The target is the anti-sigma B factor antagonist from Gammaproteobacteria.

Target sequence: MNEINNDREVMSFEGDMTIYTAESIKQDLFSEISKKKHIDVDLSDVSEFDTAGFQALIFGKKYASDSGIELRICGASEAVSEVFQLYGMSDVLESHHES

Starting nanobody sequence: QVQLVESGGGSVQAGGSLRLSCAASGNTDSIKAMGWFRQAPGKEREGVAALRVGVGPIYYADSVKGRFTVSLDNAKNTVYLQMNSLKPEDTALYYCAAVSGARVFVLSRPESYNYWGQGTQVTVSA

Modelled complex:
Amino acid sequence: MNEINNDREVMSFEGDMTIYTAESIKQDLFSEISKKKHIDVDLSDVSEFDTAGFQALIFGKKYASDSGIELRICGASEAVSEVFQLYGMSDVLESHHES
Amino acid sequence: QVQLVESGGGSVQAGGSLRLSCAASGNTDSIKAMGWFRQAPGKEREGVAALRVGVGPIYYADSVKGRFTVSLDNAKNTVYLQMNSLKPEDTALYYCAAVSGARVFVLSRPESYNYWGQGTQVTVSA
């Protein structure tokens, strides 16, 4: 069994999560996942969000899961919510602040 | 620049309560998050409770969940820590801290915080 801490970290992103920042976002997520703590990602202050931002988050969730780390999205701006709705994944954003 | 001033520390018996305050001044519009950290003698500084300015999740260390409540009064730029059911292991120097200007930050991590108060002592006797 991997050494997984029950503590959860809250990681906040602000500004743009788009094609221009997607690689940086992935690197930030990989770095945080490597610390072996579960992560709540807060996107409440993300002003621009596109398909590349969405893909970076989905890739991050998959990578976390493969590492035994739960990555939850615990807050979302309207820009983020609209894209998740477009992909039919709005339930990823709902009712999971309680664990 | 942001200045942080803590108050409200003191001595209390186990089971008691204290309320810490931290007033922010200066360029407070740039503050993205505020929180409380503590350092007991011989230990590393650890996150206690923190929140974003505005709507967002609140961080609590597992050791304080259900006993401590962090809150923010935006009108006064003041963050509070209500500490109930205090235990001797809560004895520490408590620091207020703020995040300003960061695009990415982790609420529990001291490294995310670029402004710090001088600290206020909390002592809990058995």
């Amino acid at each position: 069994m991997n050494e997984i801490n029950n503590d959860r970290e809250v990681m906040s992103f602000e500004g743009d999560m788009t094609i221009y920042t997607a690689e940086s976002i992935k690197q930030d997520l990989f770095s945080e996942i490597s610390k072996k703590k579960h992560i709540d990602v807060d996107l409440s202050d993300v002003s621009e969000f596109d398909t590349a931002g969405f893909q970076a988050l989905i890739f991050g969730k998959k990578y976390a899961s493969d590492s035994g780390i739960e990555l939850r999205i615990c807050g979302a701006s309207e820009a983020v919510s609209e894209v998740f709705q477009l992909y039919g994944m709005s339930d990823v954003l709902e009712s999971h602040h309680e664990s | 620049q942001v200045q942080l001033v803590e108050s409200g520390g003191g001595s209390v018996q186990a089971g008691g309560s204290l309320r810490l305050s931290c007033a922010a001044s200066g360029n407070t519009d740039s503050i993205k998050a505020m929180g409380w950290f503590r350092q007991a003698p011989g230990k590393e500084r650890e996150g206690v409770a923190a929140l974003r300015v505005g709507v967002g999740p609140i961080y609590y260390a597992d050791s304080v969940k259900g006993r401590f409540t962090v809150s923010l009064d935006n009108a006064k730029n003041t963050v509070y820590l209500q500490m109930n059911s205090l235990k001797p292991e809560d004895t520490a120097l408590y620091y207020c801290a703020a995040v300003s200007g960061a695009r990415v930050f982790v609420l529990s991590r001291p490294e995310s915080y670029n402004y710090w108060g001088q600290g206020t002592q909390v002592t809990v006797s058995a």

All structures and binding effects here are model predictions, so experiments might show something different.

## Candidate 1

Problem: The starting nanobody is the first parent. What follows from changing its V to A at position 104, in CDR3?

Solution: The candidate ranks about level, so the parent stays. V104 touches the target's M11 and F13, whereas the smaller alanine reaches only F13. Binder L107 loses its contacts with target V10, but binder I58 gains backbone hydrogen bonds to target N2 and I4, which may compensate.

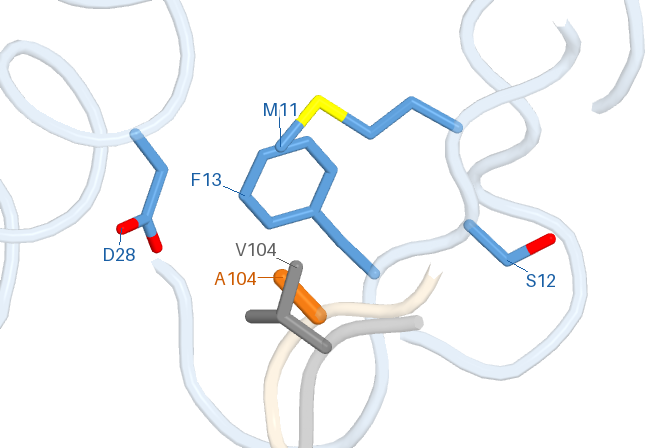
V to A at position 104 near target M11 and F13, with the old side chain gray, the new one orange and target residues blue. Here and below, any dashes link polar atoms that lie close in one sampled model; the text follows the consensus of the predictions, so the two can differ.

## Candidate 2

Problem: How does the binder fare with Y to E at position 59, in CDR2, and S to Y at position 108, in CDR3?

Solution: The calculation disfavors the pair. In the parent, Y59 grazes target R8 and S108 hydrogen-bonds to target E9. The candidate cannot be placed reliably, and neither substitution can be singled out.

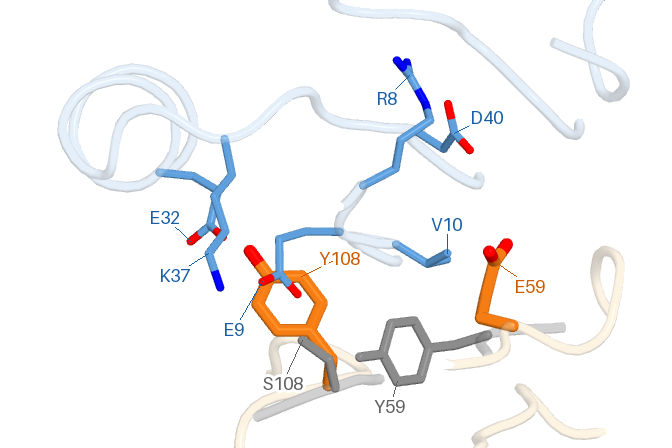
Y to E at position 59 and S to Y at position 108, laid onto the parent's pose near target R8 and E9.

## Candidate 3

Problem: What if S to Y at position 108 comes instead with R to H at position 103, also in CDR3?

Solution: This candidate ranks lower. The parent's R103 makes a backbone hydrogen bond with target E14, but the new binding mode is too uncertain to trace. Both candidates with Y108 fall behind, hinting that a bulky ring fits poorly beside target E9.

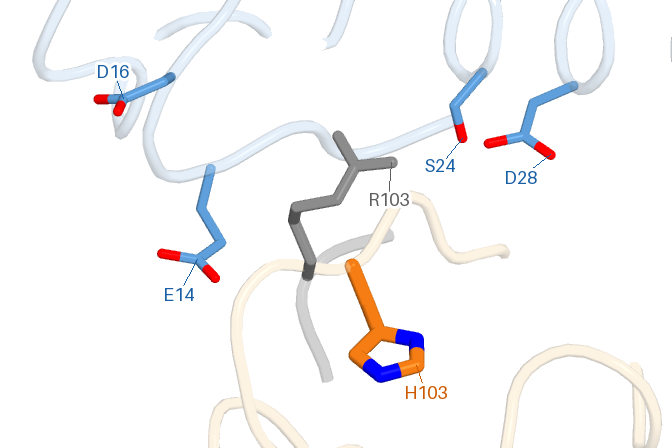
R to H at position 103, near target E14 and D28.

## Candidate 4

Problem: What is the effect of V to D at position 106, in CDR3?

Solution: It is predicted to weaken binding. V106 rests against target E9 and M11, while the candidate has no dependable placement. Aspartate would bring a negative charge next to an acidic residue and a nonpolar one, probably suiting neither.

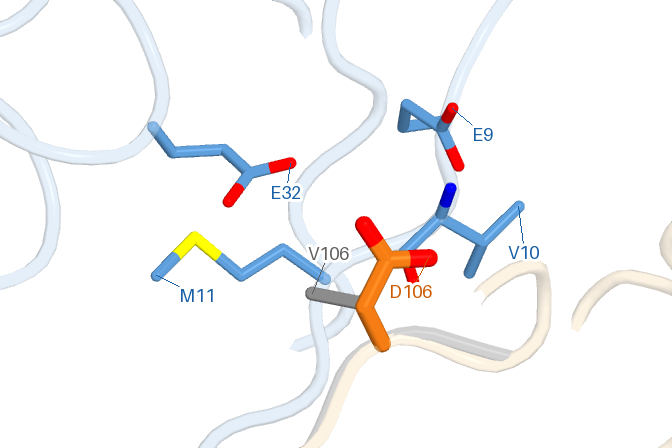
V to D at position 106, overlaid on the parent's pose beside target E9 and M11.

## Candidate 5

Problem: How do R to Y at position 52, in CDR2, and F to P at position 105, in CDR3, perform together?

Solution: They come out behind in the prediction, with no clear binding mode. The parent's R52 forms salt bridges with target D42 and D45, and its F105 shares a backbone hydrogen bond with target S12. Tyrosine lacks the positive charge and proline lacks a backbone NH, so either could be responsible.

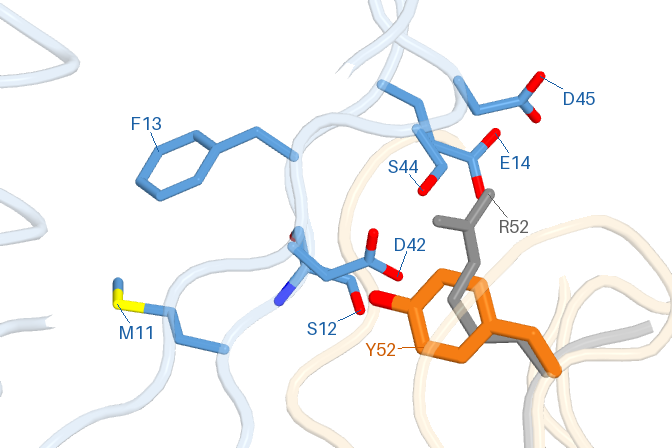
R to Y at position 52, laid onto the parent's pose near target D42 and D45.

## Candidate 6

Problem: What happens with V to M at position 106, in CDR3?

Solution: The calculation favors it, and it becomes the parent. M106 touches the same target residues as valine, E9 and M11. Its longer, flexible, uncharged side chain may fit them more snugly. The contacts alone do not explain the gain, especially as binder L107 loses its hold on target V10.

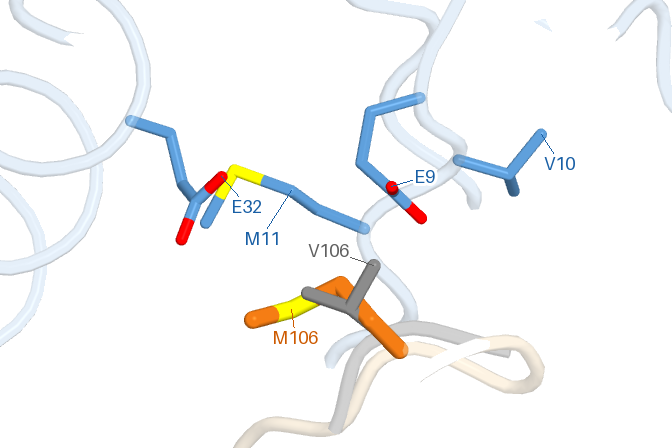
V to M at position 106, beside target E9 and M11.

## Candidate 7

Problem: With M106 in place, what does P to L at position 57, in CDR2, do?

Solution: It brings a predicted gain and is carried forward. Proline touches target I4 and V10, and leucine touches N2 and V10. Binder R52 also gains a hydrogen bond to target S12. Leucine may preserve the nonpolar contact while letting the loop settle more freely.

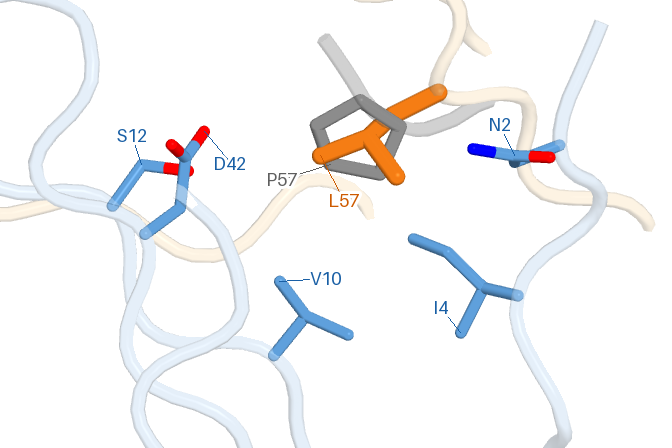
P to L at position 57, near target N2, I4 and V10.

## Candidate 8

Problem: How does V to K at position 55, in CDR2, compare with the parent?

Solution: It is predicted to strengthen binding and joins the parent. Valine only brushes target D42, whereas lysine hydrogen-bonds to target S44 and forms a salt bridge with D45. A long, positive side chain appears well matched to this acidic patch. Further salt bridges link binder R52 to target E14 and binder E111 to target K35.

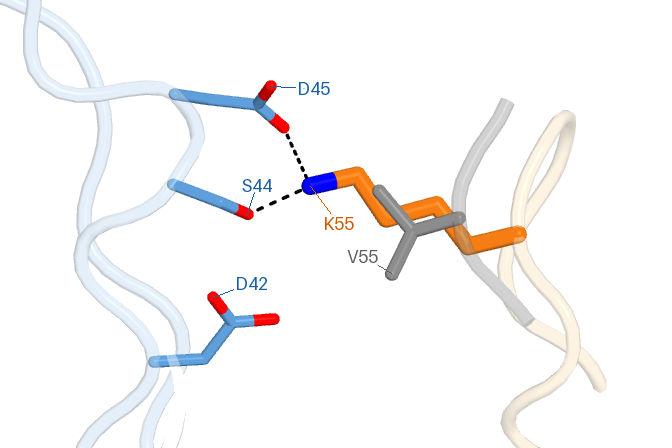
V to K at position 55, near target D42, S44 and D45.

## Candidate 9

Problem: What comes of R to E at position 109, in CDR3?

Solution: The result is a large predicted loss. R109 forms salt bridges with target E9 and E32, although it lies near the positive K35. Glutamate finds no steady partner, and binder E111 loses its bridge to target K35. The missing charge pairs plausibly account for the drop.

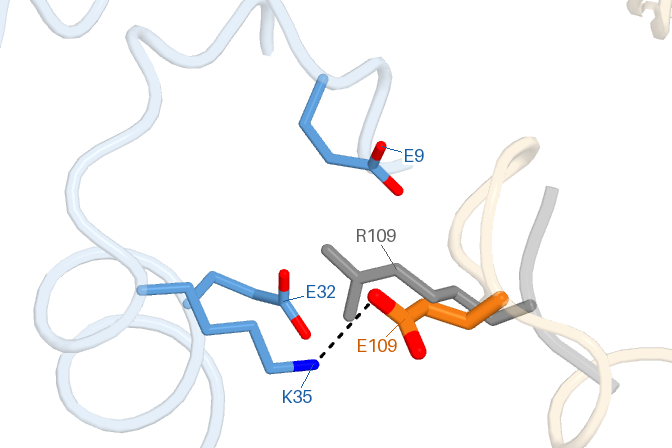
R to E at position 109, near target E9, E32 and K35.

## Candidate 10

Problem: What if R to E at position 109 is combined with A to G at position 102, also in CDR3?

Solution: The pair comes out ahead in the prediction, and both substitutions enter the parent. The binder shifts, and E109 now pairs with target K35 in place of arginine's bridges to E9 and E32, which remain close. Binder Y59 gains a hydrogen bond to target D7, while binder R52 loses its bridge to target E14.

Only G102 separates this candidate from the previous one, so it makes the difference when E109 is present. Like alanine, it hardly reaches target E14, suggesting that it acts through loop shape or flexibility.

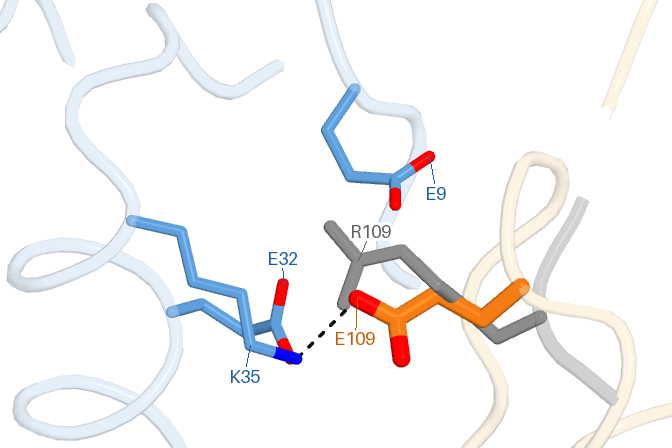
R to E at position 109 in the double substitution, with target E9, E32 and K35.

## Candidate 11

Problem: How does this parent respond to F to S at position 105, in CDR3?

Solution: The candidate ranks far lower and cannot be positioned with confidence. F105 lies against target S12 and hydrogen-bonds to its backbone. Serine could make the same backbone bond, so the ring probably matters for packing or for supporting the loop.

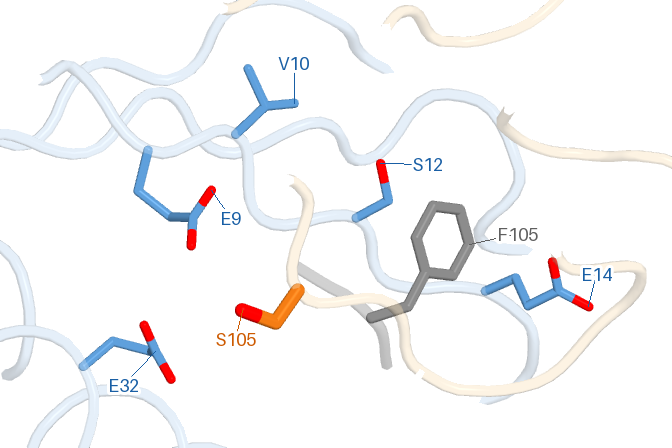
F to S at position 105, overlaid on the parent's pose near target S12 and E14.

## Candidate 12

Problem: What results from K to V at position 55, in CDR2, with L to E at position 107, in CDR3?

Solution: The calculation strongly disfavors them and leaves the binding mode unresolved. Valine cannot reproduce K55's polar bonds to target S44 and D45. Glutamate puts a charge where L107 meets the nonpolar target V10. Either could be costly.

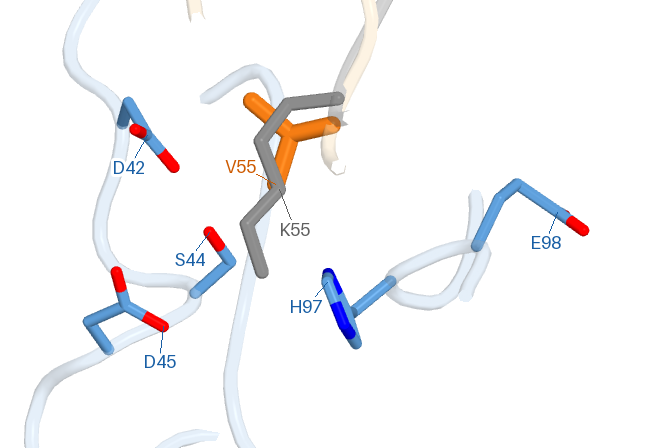
K to V at position 55, laid onto the parent's pose near target S44 and D45.

## Candidate 13

Problem: Where do R to K at position 103 and E to Q at position 109, both in CDR3, leave the binder?

Solution: It falls far behind in the prediction, with no trustworthy placement. In the parent, R103 forms a salt bridge with target D28, as E109 does with target K35. Lysine has a shorter reach and glutamine has no charge, so both links may suffer.

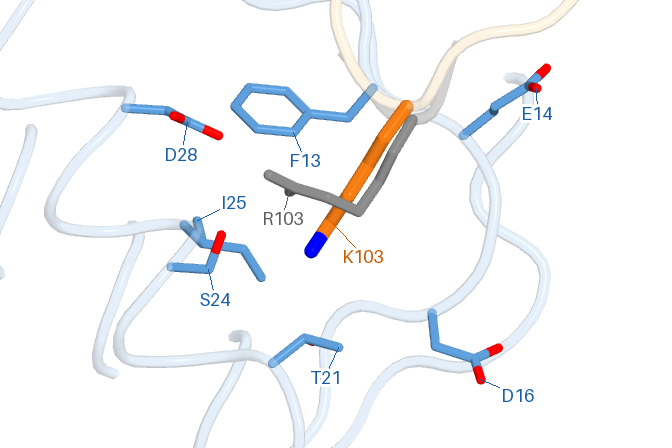
R to K at position 103, near target E14 and D28.

## Candidate 14

Problem: What does S to H at position 108, in CDR3, do?

Solution: It is predicted to weaken binding greatly. Serine hydrogen-bonds to target E9 and K37. Histidine keeps a bond to E9 but loses the backbone bond to it and the link to K37. Despite some new packing, binder K55 and Y59 also lose hydrogen bonds, suggesting that the larger ring nudges the interface out of alignment.

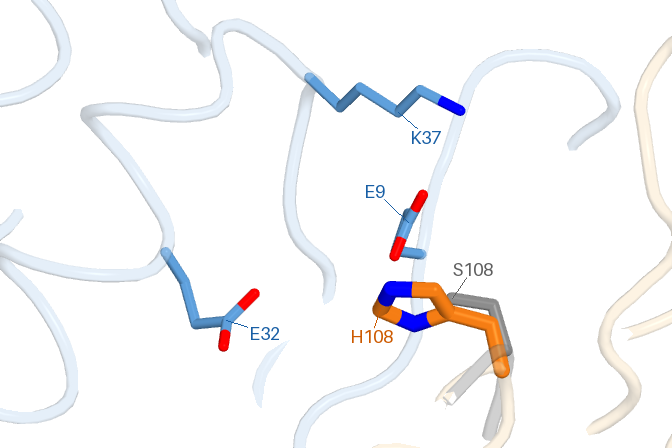
S to H at position 108, beside target E9, E32 and K37.

## Candidate 15

Problem: How does Y to Q at position 59, in CDR2, fare?

Solution: It gives a large predicted loss, and its placement is uncertain. Y59 hydrogen-bonds to target D7 and lies against D7 and R8. Glutamine can also form hydrogen bonds, but probably cannot replace the ring's reach and broad surface.

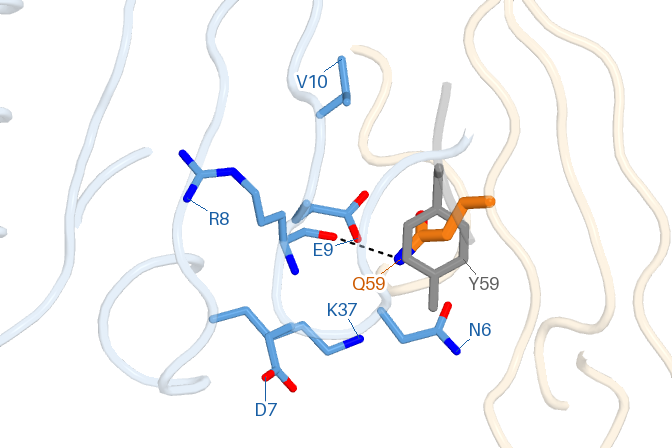
Y to Q at position 59, near target D7 and R8.

## Candidate 16

Problem: What follows from L to V at position 57, in CDR2, plus G to L at position 102, in CDR3?

Solution: The candidate ranks much lower and yields no reliable complex. Valine may be too short to span target V10 and D42 as L57 does. Leucine may restrict the loop where G102 skims target E14. Their effects cannot be separated here.

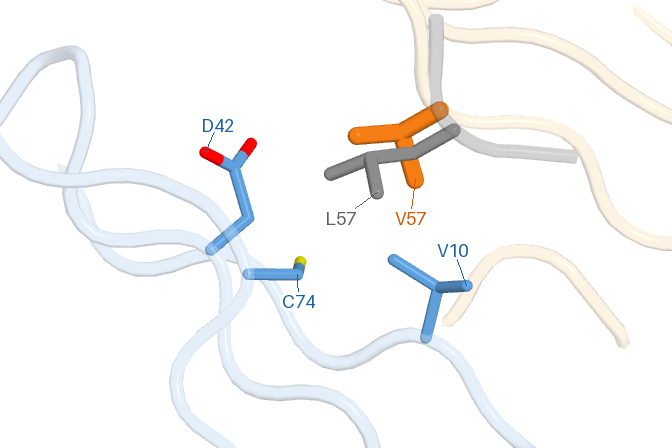
L to V at position 57, near target V10, D42 and C74.

## Candidate 17

Problem: How does the binder do with Y to R at position 59, in CDR2, and R to Y at position 103, in CDR3?

Solution: The pair is heavily disfavored by the calculation, and its contacts cannot be read with confidence. It removes both the ring that meets target D7 and R8 and the charge that pairs with target D28. Either loss could contribute.

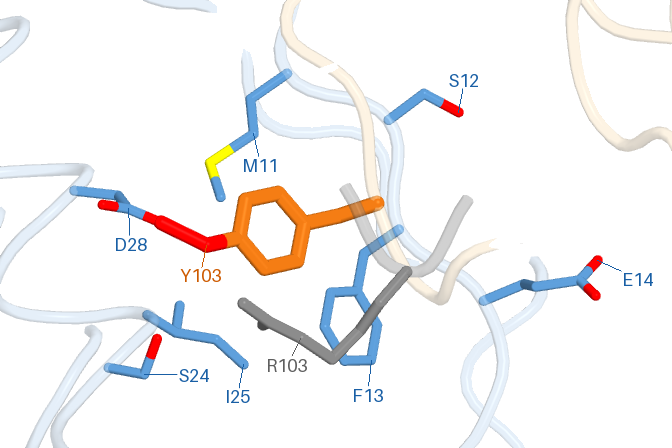
R to Y at position 103, near target E14 and D28.

## Candidate 18

Problem: What is the effect of V to I at position 104, in CDR3?

Solution: It comes out behind in the prediction. Isoleucine keeps valine's contacts with target M11 and F13 and also reaches D28. Since alanine ranks level in an earlier parent, this site may tolerate less bulk more readily than extra bulk beside a charged residue.

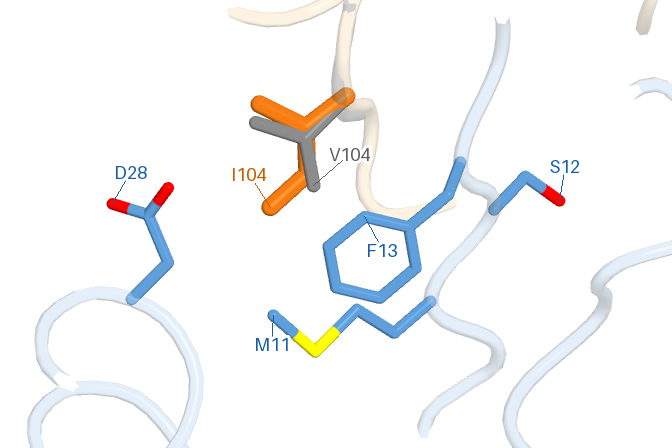
V to I at position 104, beside target M11, F13 and D28.

## Candidate 19

Problem: What happens with G to F at position 102, in CDR3?

Solution: The predicted loss is large. Both residues make only marginal contact with target E14. Binder R52 regains its salt bridge to E14, but binder R103 loses its bridge to target D28. Replacing glycine with a bulky residue may reshape the loop and displace its neighbor.

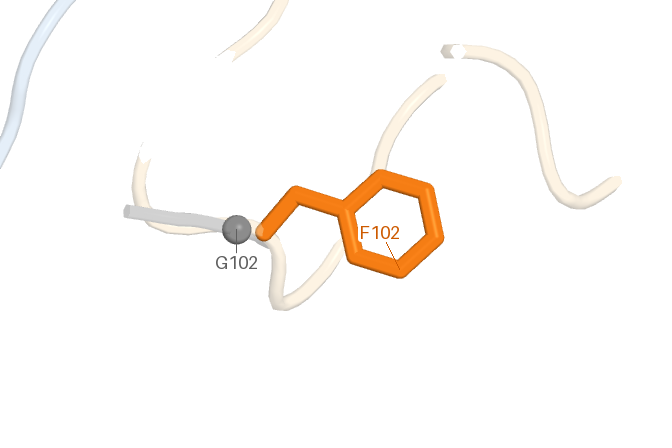
G to F at position 102, with no target residue close enough to be drawn.

## What the predictions favor

Candidate 10 is the best design overall and ranks far higher than the start. It carries V to K at position 55, P to L at position 57, A to G at position 102, V to M at position 106 and R to E at position 109.

Final sequence: QVQLVESGGGSVQAGGSLRLSCAASGNTDSIKAMGWFRQAPGKEREGVAALRVGKGLIYYADSVKGRFTVSLDNAKNTVYLQMNSLKPEDTALYYCAAVSGGRVFMLSEPESYNYWGQGTQVTVSA

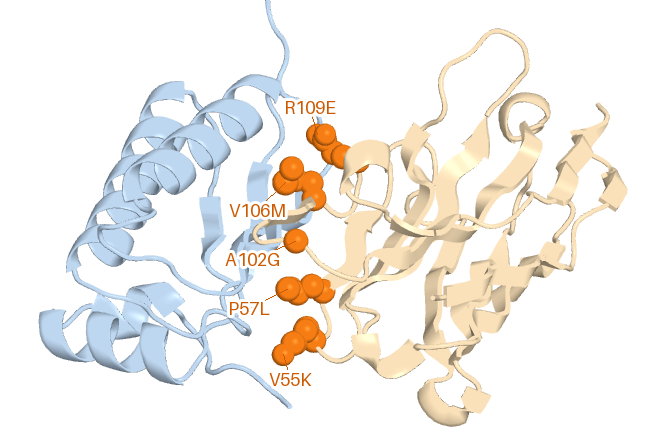
The final complex, with the target pale blue, the binder pale orange and side chains that differ from the start as orange spheres.

In the confidently modelled interface, binder positions 103, 105 and 107 form backbone hydrogen bonds along the target strand at E14, S12 and V10. Along this stretch of CDR3, the predictions favor a small nonpolar residue at 104, phenylalanine at 105, methionine at 106 and a small hydrogen-bonding serine at 108. They favor glutamate at 109, facing target K35, when glycine occupies 102. The case for keeping binder R103 and L107 rests on their contacts and on paired substitutions.

In CDR2, the predictions favor positive side chains at 52 and 55 facing the target's acidic D42 and D45 patch, leucine at 57 against target V10, and tyrosine at 59 beside target D7 and R8. They argue against added bulk at binder positions 102, 104 and 108, a negative charge at 106, loss of the rings at 59 and 105, and reversing the charge at 109 on its own.